# Mutations in a minibinder against an Acetobacteroides Xre family regulator

Target, a DNA-binding Xre family transcriptional regulator from Acetobacteroides: MLKLNLHRILTLRGIENPYSHLRSKGYQRHKITNLMQGKNATVNLEELEYLCEAYGCTPNDLLEWTPSKKNENNESHPLQPLRRSKMPVSIYKIIETLPPDRLEELERYILEKDGK

Starting minibinder, 90 residues: GYRYYKEFFLSSAVEAVQLYQAGDAKGLEEARKTLMEEKKNLKEYRKEVKADESLDEDNRMNLVFKISALLEDFKILALVFDFFIEVLNQ

Predicted complex (target, then binder):
């Protein structure tokens, strides 16, 4: 499933207080909650353009793809570039001392289990 | 509050690697259990913050969002523990 992930972009831009930040951009409370939770799979094109301009990104940067069971093992799926790591930066710094092959196994394990 | 859970999370992540490097699968299982107990407490803390009308709305919602993000980090760390346990039990 494709999903709008505004939280990821706000985090990458170093925004610590995302609710207050989005309020300062004119968003109402329930809209902020929906955008941050990714519950609503719809966003109009004018809104998408605004978000890209506001945060210096592209639609691809705002989107995240989580494969369905049907597509779990399809490494050639055209949406593969939109799969995102779930690993927090703080954990990554701690586990980066693992052998590279072990780290790749861990990241694959997490992606496989995250759909639950 | 929030700082306690953040510090606990970081400490737990360091412990996961240390126990894995020591080959201590039993220690990993015990630490994972403690992590999930604290995750439950963090969920309850979020409920308390959501219901706290003495907090300014912006501050309340910013804190709720930070707690929700940390809960996701707890979930990922639990998977890290699970992976380490599975590797050691092979």
């Amino acid at each position: 499933m494709l999903k709008l992930n505004l939280h990821r972009i706000l985090t990458l831009r170093g925004i610590e207080n995302p609710y207050s930040h989005l309020r300062s951009k004119g968003y109402q409370r329930h809209k902020i909650t929906n955008l941050m939770q990714g519950k609503n799979a719809t966003v109009n094109l004018e809104e998408l353009e605004y978000l890209c301009e506001a945060y210096g990104c592209t639609p691809n940067d705002l989107l995240e793809w989580t494969p369905s069971k049907k597509n779990e093992n399809n490494e050639s799926h055209p949406l593969q570039p939109l799969r995102r790591s779930k690993m927090p930066v703080s954990i990554y710094k701690i586990i980066e001392t693992l052998p590279p092959d072990r780290l790749e196994e861990l990241e694959r394990y997490i992606l496989e289990k995250d759909g639950k | 509050g929030y700082r306690y859970y953040k510090e606990f999370f970081l400490s737990s992540a360091v412990e996961a690697v240390q126990l894995y490097q020591a080959g201590d699968a039993k220690g990993l299982e015990e630490a994972r259990k403690t992590l999930m107990e604290e995750k439950k407490n963090l969920k309850e803390y979020r409920k308390e913050v959501k219901a706290d009308e003495s907090l300014d709305e912006d501050n309340r919602m910013n804190l709720v969002f930070k707690i929700s993000a940390l809960l996701e980090d707890f979930k990922i760390l639990a998977l890290v523990f699970d992976f380490f346990i599975e590797v050691l039990n092979q």

The site had two parts. Near the target's N-terminus, Asn17, Tyr19, Ser20, Arg23, Arg29 and Met36 formed a largely polar, positively charged patch that met the beginning of binder helix 3. Toward the target's C-terminus, Ile91, Ile94, Leu98, Leu106, Tyr109 and Ile110 formed a hydrophobic surface, edged with charged residues, that met binder helix 1 and the rest of helix 3.

All structures and binding outcomes were computed, and none was measured. Each mutant was made from, and compared with, the best binder up to that point, called the template.

## Helix 3 and the binder's periphery

The A13I, I76F, L79G mutant was predicted to lose a great deal of affinity. In the template, binder Ile76 lay against target Lys86, Met87, Pro88 and Ile110, and binder Leu79 against target Ile110 and Lys113, while binder Ala13 only grazed target Ile91 and Ile94. The mutant could not be placed reliably on the target. Larger side chains at 13 and 76 may have crowded the interface, and glycine both removes a side chain and destabilizes helices, but these effects could not be separated.

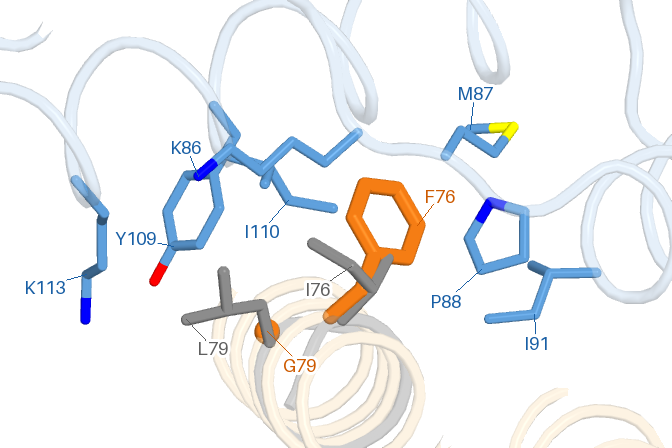
Binder mutations I76F and L79G near target Lys86, Pro88, Ile110 and Lys113, with old side chains in gray, new ones in orange and target residues in blue. Each close-up shows one of several predicted models, with close polar atoms joined by dashes; the text counts only contacts that most of the models share.

Relative to the template, D58T, N62S and F84H together greatly weakened the predicted association. Binder Asp58 had formed a salt bridge with target Arg23, and binder Phe84 had rested on target Leu98. Binder Asn62 had hydrogen-bonded to the target's Ser20 and to its backbone at Tyr19 and Ser20. No dependable model of the new complex emerged. The lost charge, the shorter reach of serine and the greater polarity of histidine could each have contributed.

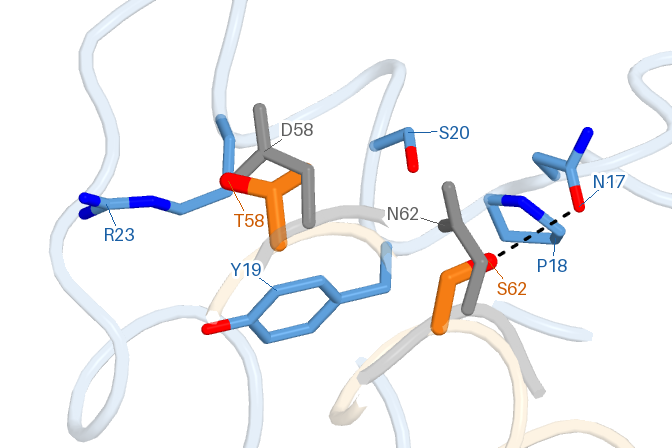
Binder mutations N62S and D58T near target Asn17, Tyr19, Ser20 and Arg23.

The computed binding outcome for Y5F, compared with the template, was essentially unchanged. Neither tyrosine nor phenylalanine at this helix 1 position kept a consistent contact with the target, so removing the hydroxyl appeared to cost the interface nothing.

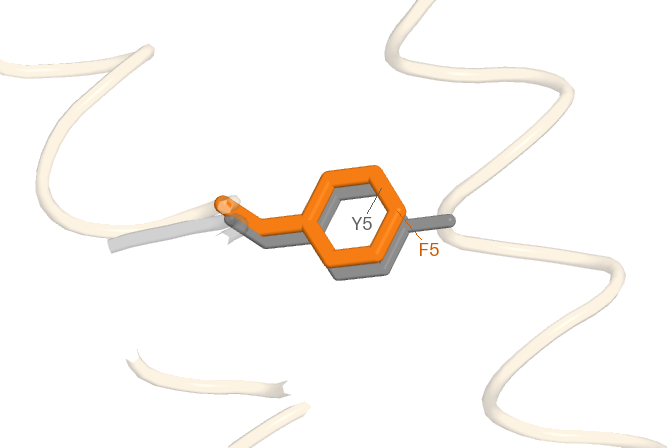
Binder mutation Y5F, with no target residue close enough to be drawn.

Y2F, E37A and A69S probably made no real difference to modelled affinity. Binder positions 2 and 37, in helices 1 and 2, had no lasting target contact before or after mutation. In helix 3, serine at 69 brushed target His7 as lightly as alanine had, and its hydroxyl found no partner across the interface. The starting design remained the template.

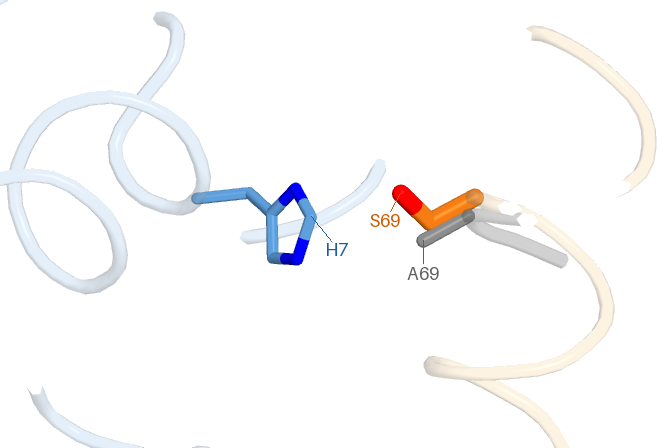
Binder mutation A69S near target His7.

## Helix 3 at target Ser20, Ile110 and Arg102

N62D amounted to an upgrade in predicted binding. Binder Asp62 kept the asparagine's contact with target Asn17 and its hydrogen bonds to target Ser20 and the Tyr19 and Ser20 backbone, and it added packing against target Tyr19. These target residues lie at the start of a helix, where exposed backbone NH groups favor a negative charge, which may explain the advantage of aspartate over the similarly shaped asparagine.

Nearby, binder Asp58 gained packing against target Arg23 and a salt bridge with target Arg29. Binder Arg60 no longer sat close to the like-charged target Arg29, although binder Glu57 lost its hydrogen bond to target Tyr19. N62D was carried forward.

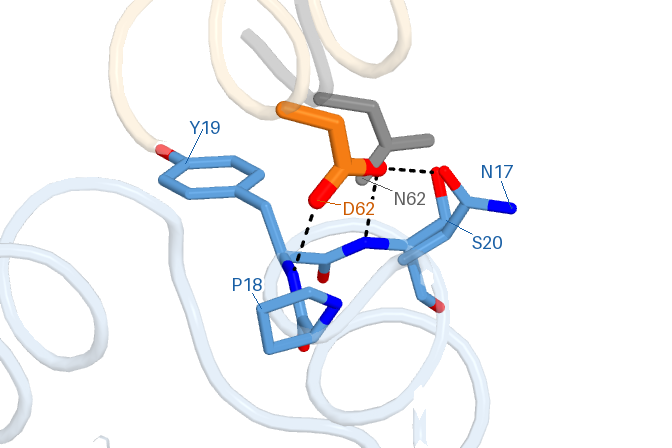
Binder mutation N62D near target Asn17, Pro18, Tyr19 and Ser20.

The L79F mutant was predicted to keep the affinity of the new template. Like leucine, the ring lay against target Ile110 and Lys113, and it also reached target Asp114. The position apparently had room for a larger hydrophobic residue, but a phenyl ring offers little to a carboxylate. Binder Leu79 was retained.

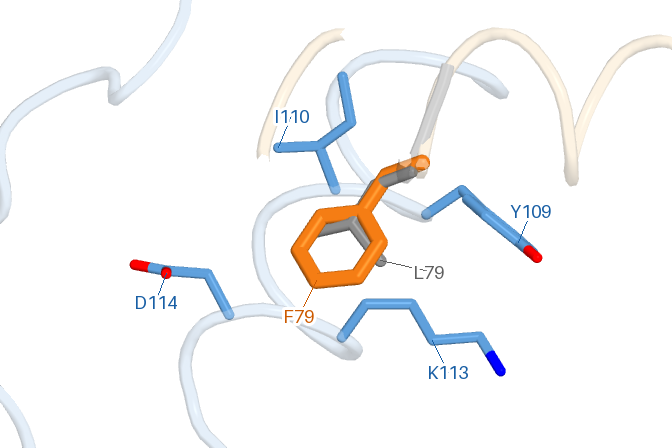
Binder mutation L79F near target Tyr109, Ile110, Lys113 and Asp114.

Relative to the template, V87D did not appreciably alter the modelled association. Near the end of helix 3, valine's packing against target Arg102 gave way to a salt bridge with the same residue, and binder Val80 picked up contact with target Met87. The ion pair may only have repaid the lost packing and the cost of desolvating the charges. The mutation was not adopted.

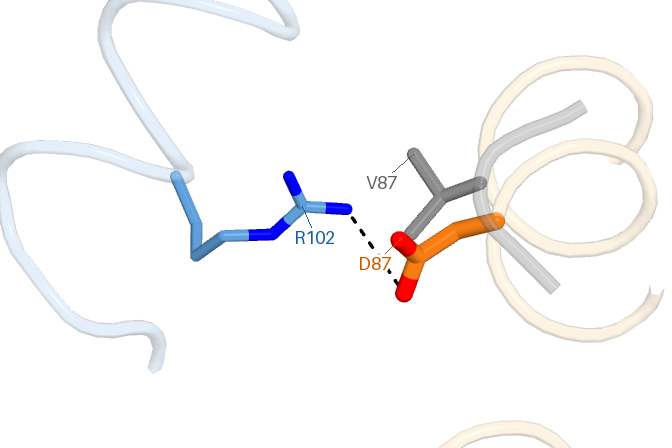
Binder mutation V87D near target Arg102.

## Helices 1 and 3 across both target patches

The predicted binding outcome for K6S, F65Y and F84Y, set against the template, was a loss. Binder Tyr65 preserved phenylalanine's contacts with target Tyr19 and Met36 and added packing and a hydrogen bond with target His7. Binder Tyr84 stayed on target Leu98, while binder Ser6 gave up lysine's faint contact with target Ser90. The hydrogen bond from binder Tyr20 to target Arg102 also disappeared. Placing hydroxyls against nonpolar surfaces may have been costly, but no single mutation could be blamed, and none was kept.

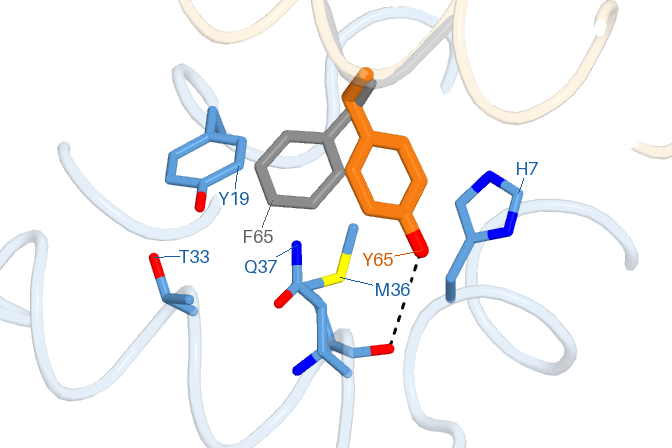
Binder mutation F65Y near target His7, Tyr19 and Met36.

V14Q probably had no real effect on computed affinity. At this helix 1 position, glutamine leaned on target Ile94 as valine had, perhaps because its methylene groups supplied a comparable nonpolar surface. The template kept Val14.

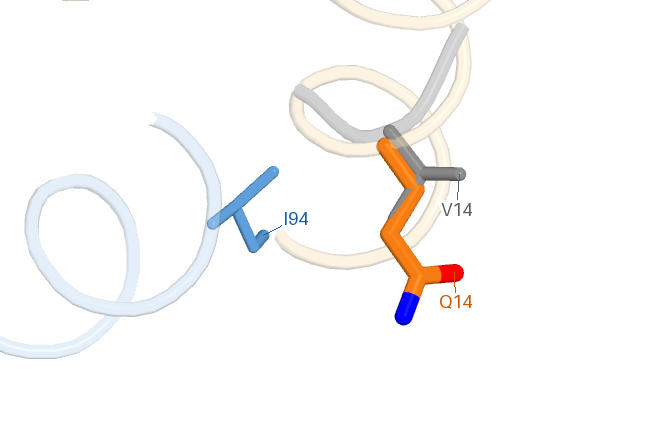
Binder mutation V14Q near target Ile94.

E86K behaved as a neutral mutation for predicted binding. Binder Glu86 had both packed against and hydrogen-bonded to target Tyr109, which lysine scarcely reached, while binder Val80 gained contact with target Met87. Tolerance of a charge reversal suggested that this hydrogen bond at the rim contributed little. The template was unchanged.

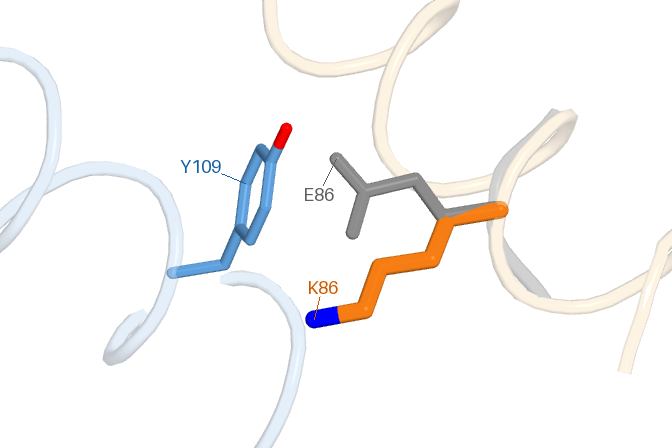
Binder mutation E86K near target Tyr109.

The N59D mutant was expected to retain about the same affinity. Both residues at this helix 3 position made only glancing contact with target Ser20. The substitution that had helped at binder position 62 did little here, plausibly because the carboxylate had no well-placed hydrogen-bond donors. It was not carried forward.

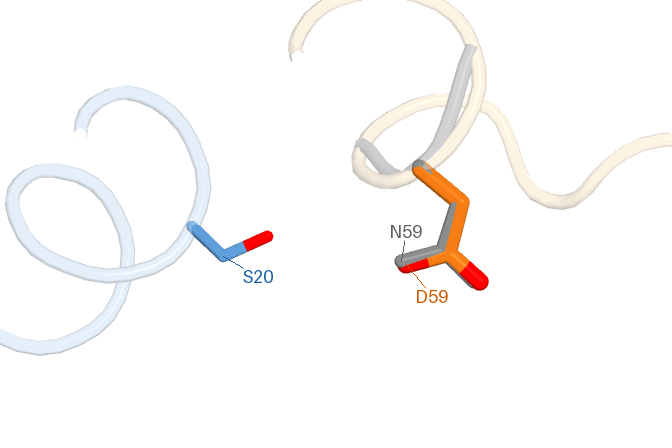
Binder mutation N59D near target Ser20.

Compared with the template, K6T, L79F and F83P sharply weakened the computed association. Binder Phe83 had nestled among target Arg102, Glu105, Leu106 and Tyr109, whereas binder Lys6 had only skimmed target Ser90. The mutant yielded no trustworthy bound structure. Because L79F alone had been neutral, proline was the likeliest cause, as it removes the ring and interrupts helical hydrogen bonding, but its effect was not isolated.

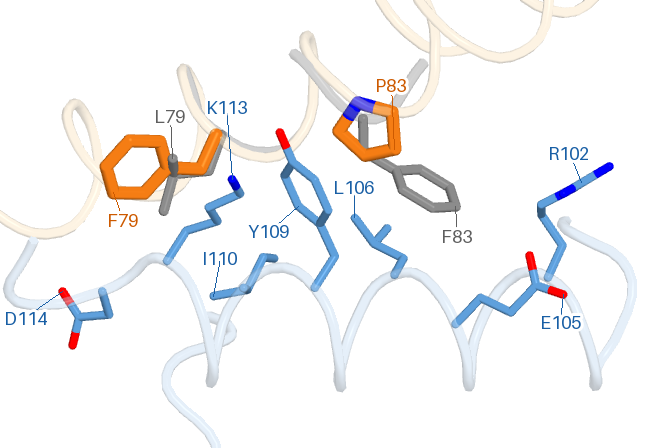
Binder mutations F83P and L79F, overlaid on the template's pose, near target Arg102, Leu106, Tyr109, Ile110 and Lys113.

With the template as the reference, the predicted binding outcome for F65I was a gain. In helix 3, phenylalanine had touched target Tyr19 and Met36, and isoleucine kept clear packing only with the methionine. Target Arg29 also lost its packing with binder Glu57 and its salt bridge with binder Asp58. The contacts therefore did not explain the gain, although a compact aliphatic side chain may have fitted better than a ring. F65I joined N62D in the template.

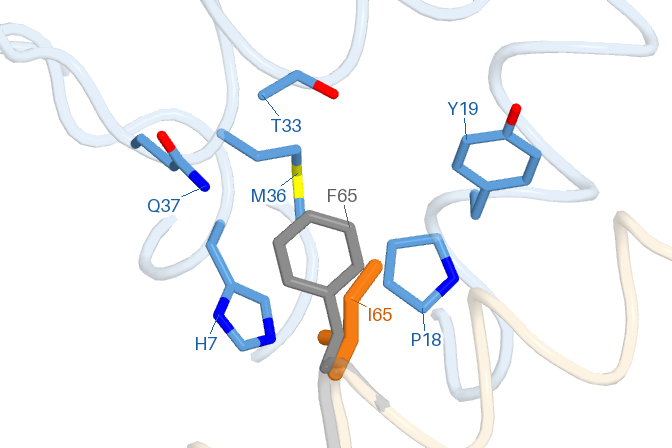
Binder mutation F65I near target His7, Pro18, Tyr19 and Met36.

## The target's C-terminal helices and the interface loops

K6L, I76L and E86D probably brought a loss in modelled affinity. Binder Ile76 had spanned target Lys86, Met87, Pro88 and Ile110, but leucine held on only to Lys86. Binder Asp86 kept the hydrogen bond to target Tyr109 without the packing, and binder Leu6 made no consistent contact. Binder Glu57 regained contact with target Arg29. The thinner packing at position 76 suggested that isoleucine's branching mattered, though the accompanying mutations left this uncertain. None was retained.

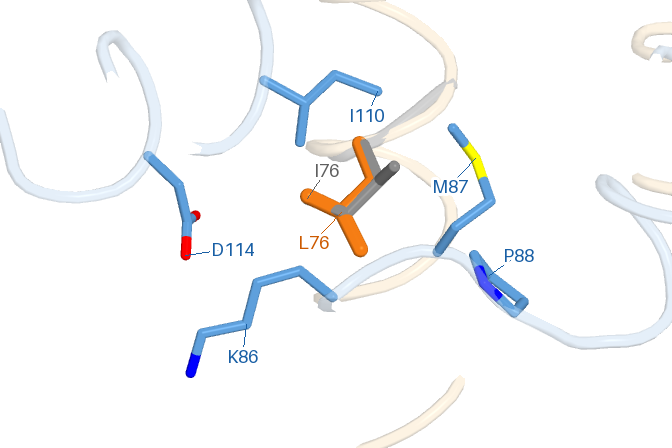
Binder mutation I76L near target Lys86, Met87, Pro88 and Ile110.

F9L, Y20N and F83Y were together neutral for predicted binding. Binder Leu9 still met target Ile91, but binder Asn20 lost tyrosine's hydrogen bond to target Arg102 and hardly reached target Leu98. Binder Tyr83 stayed against target Glu105, Leu106 and Tyr109, gaining a hydrogen bond to the glutamate while losing contact with target Arg102.

Elsewhere, binder Leu10 gained packing with target Ser90 and Ile94, as did binder Glu57 with target Arg29. Binder Leu77 and Val87 lost contact with target Ile91 and Arg102, respectively. Gains and losses may have cancelled, and the template stood.

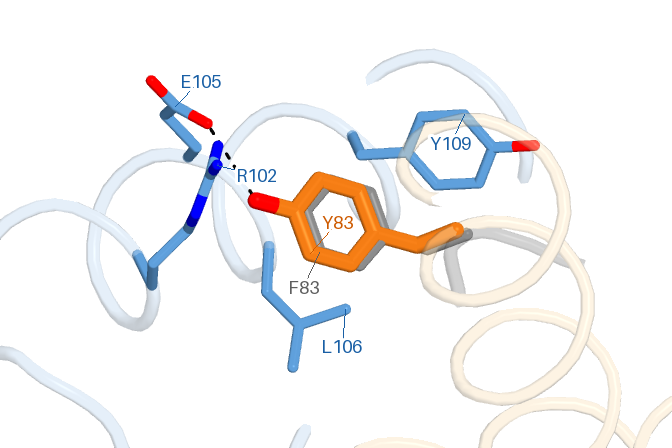
Binder mutation F83Y near target Arg102, Glu105, Leu106 and Tyr109.

The V17L, K66H, E86V mutant was predicted to gain affinity. In helix 1, binder Val17 had contacted target Ile94 and Ile95, and the longer leucine reached target Ile94 and Leu98. In helix 3, binder His66 hydrogen-bonded to the backbone of target Glu16, where lysine had made no stable contact. Binder Val86 largely let go of target Tyr109, consistent with the earlier tolerance of lysine, and binder Ile76 lost contact with target Met87. Either the shifted packing or the new hydrogen bond could have helped, but no mutation was tested alone. All three were carried forward.

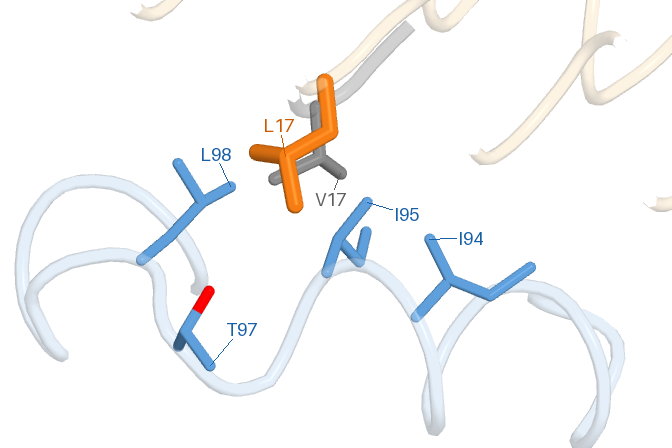
Binder mutation V17L near target Ile94, Ile95, Thr97 and Leu98.

Relative to this template, F83L weakened the predicted association. Leucine remained against target Glu105, Leu106 and Tyr109 but lost phenylalanine's contact with target Arg102. New packing between binder Leu79 and target Tyr109 did not make up the difference. Since tyrosine at 83 had also lost the arginine contact, in a neutral mutant, the broad aromatic surface may have mattered more than that contact alone. Binder Phe83 was kept.

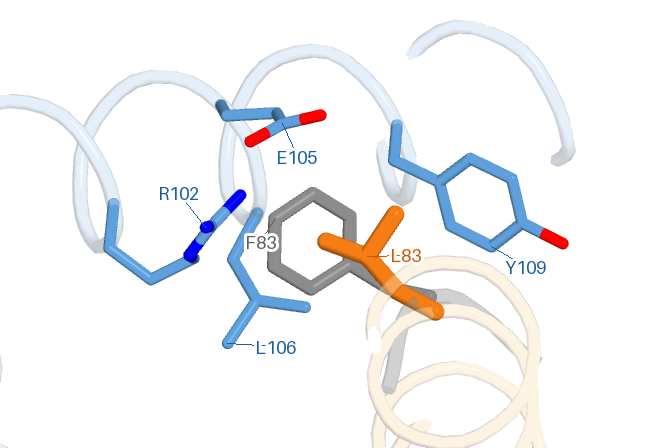
Binder mutation F83L near target Arg102, Glu105, Leu106 and Tyr109.

## The whole interface

The best design carried V17L, N62D, F65I, K66H and E86V, and was predicted to bind far better than the starting design, with a confidently modelled interface.

Final minibinder: GYRYYKEFFLSSAVEALQLYQAGDAKGLEEARKTLMEEKKNLKEYRKEVKADESLDEDNRMDLVIHISALLEDFKILALVFDFFIVVLNQ

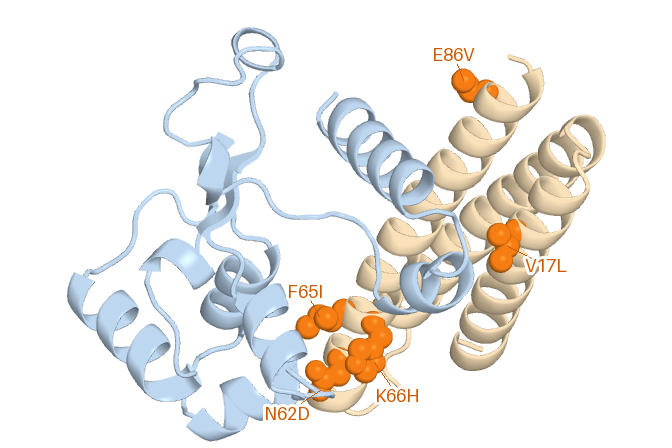
The final complex, with the target in pale blue, the binder in pale orange and side chains that differ from the start as orange spheres.

At the target's N-terminal patch, the predictions favored aspartate at binder position 62, hydrogen-bonded to the start of the target helix at Tyr19 and Ser20. They also favored isoleucine over phenylalanine at binder position 65, which in the final model lay among target His7, Pro18, Tyr19 and Met36. Both preferences rested on single mutations. Binder Glu57 and Asp58 complemented target Arg29 and Arg23, while binder His66 was supported only as part of a combination.

On the target's C-terminal surface, the predictions favored continuous hydrophobic packing from the binder: an aromatic ring at 83, leucine or phenylalanine at 79 and, less certainly, isoleucine at 76 and leucine at 17. Binder positions 5, 14, 59, 86 and 87 tolerated the substitutions tried, and an added hydrogen bond or salt bridge did not by itself ensure a predicted gain. The predictions argued against shrinking binder Phe83 and, from combined mutants only, against proline or glycine in the contacting stretch of helix 3, replacing binder Ile76, shortening residue 62, removing the charge at 58, or placing a more polar ring at 84.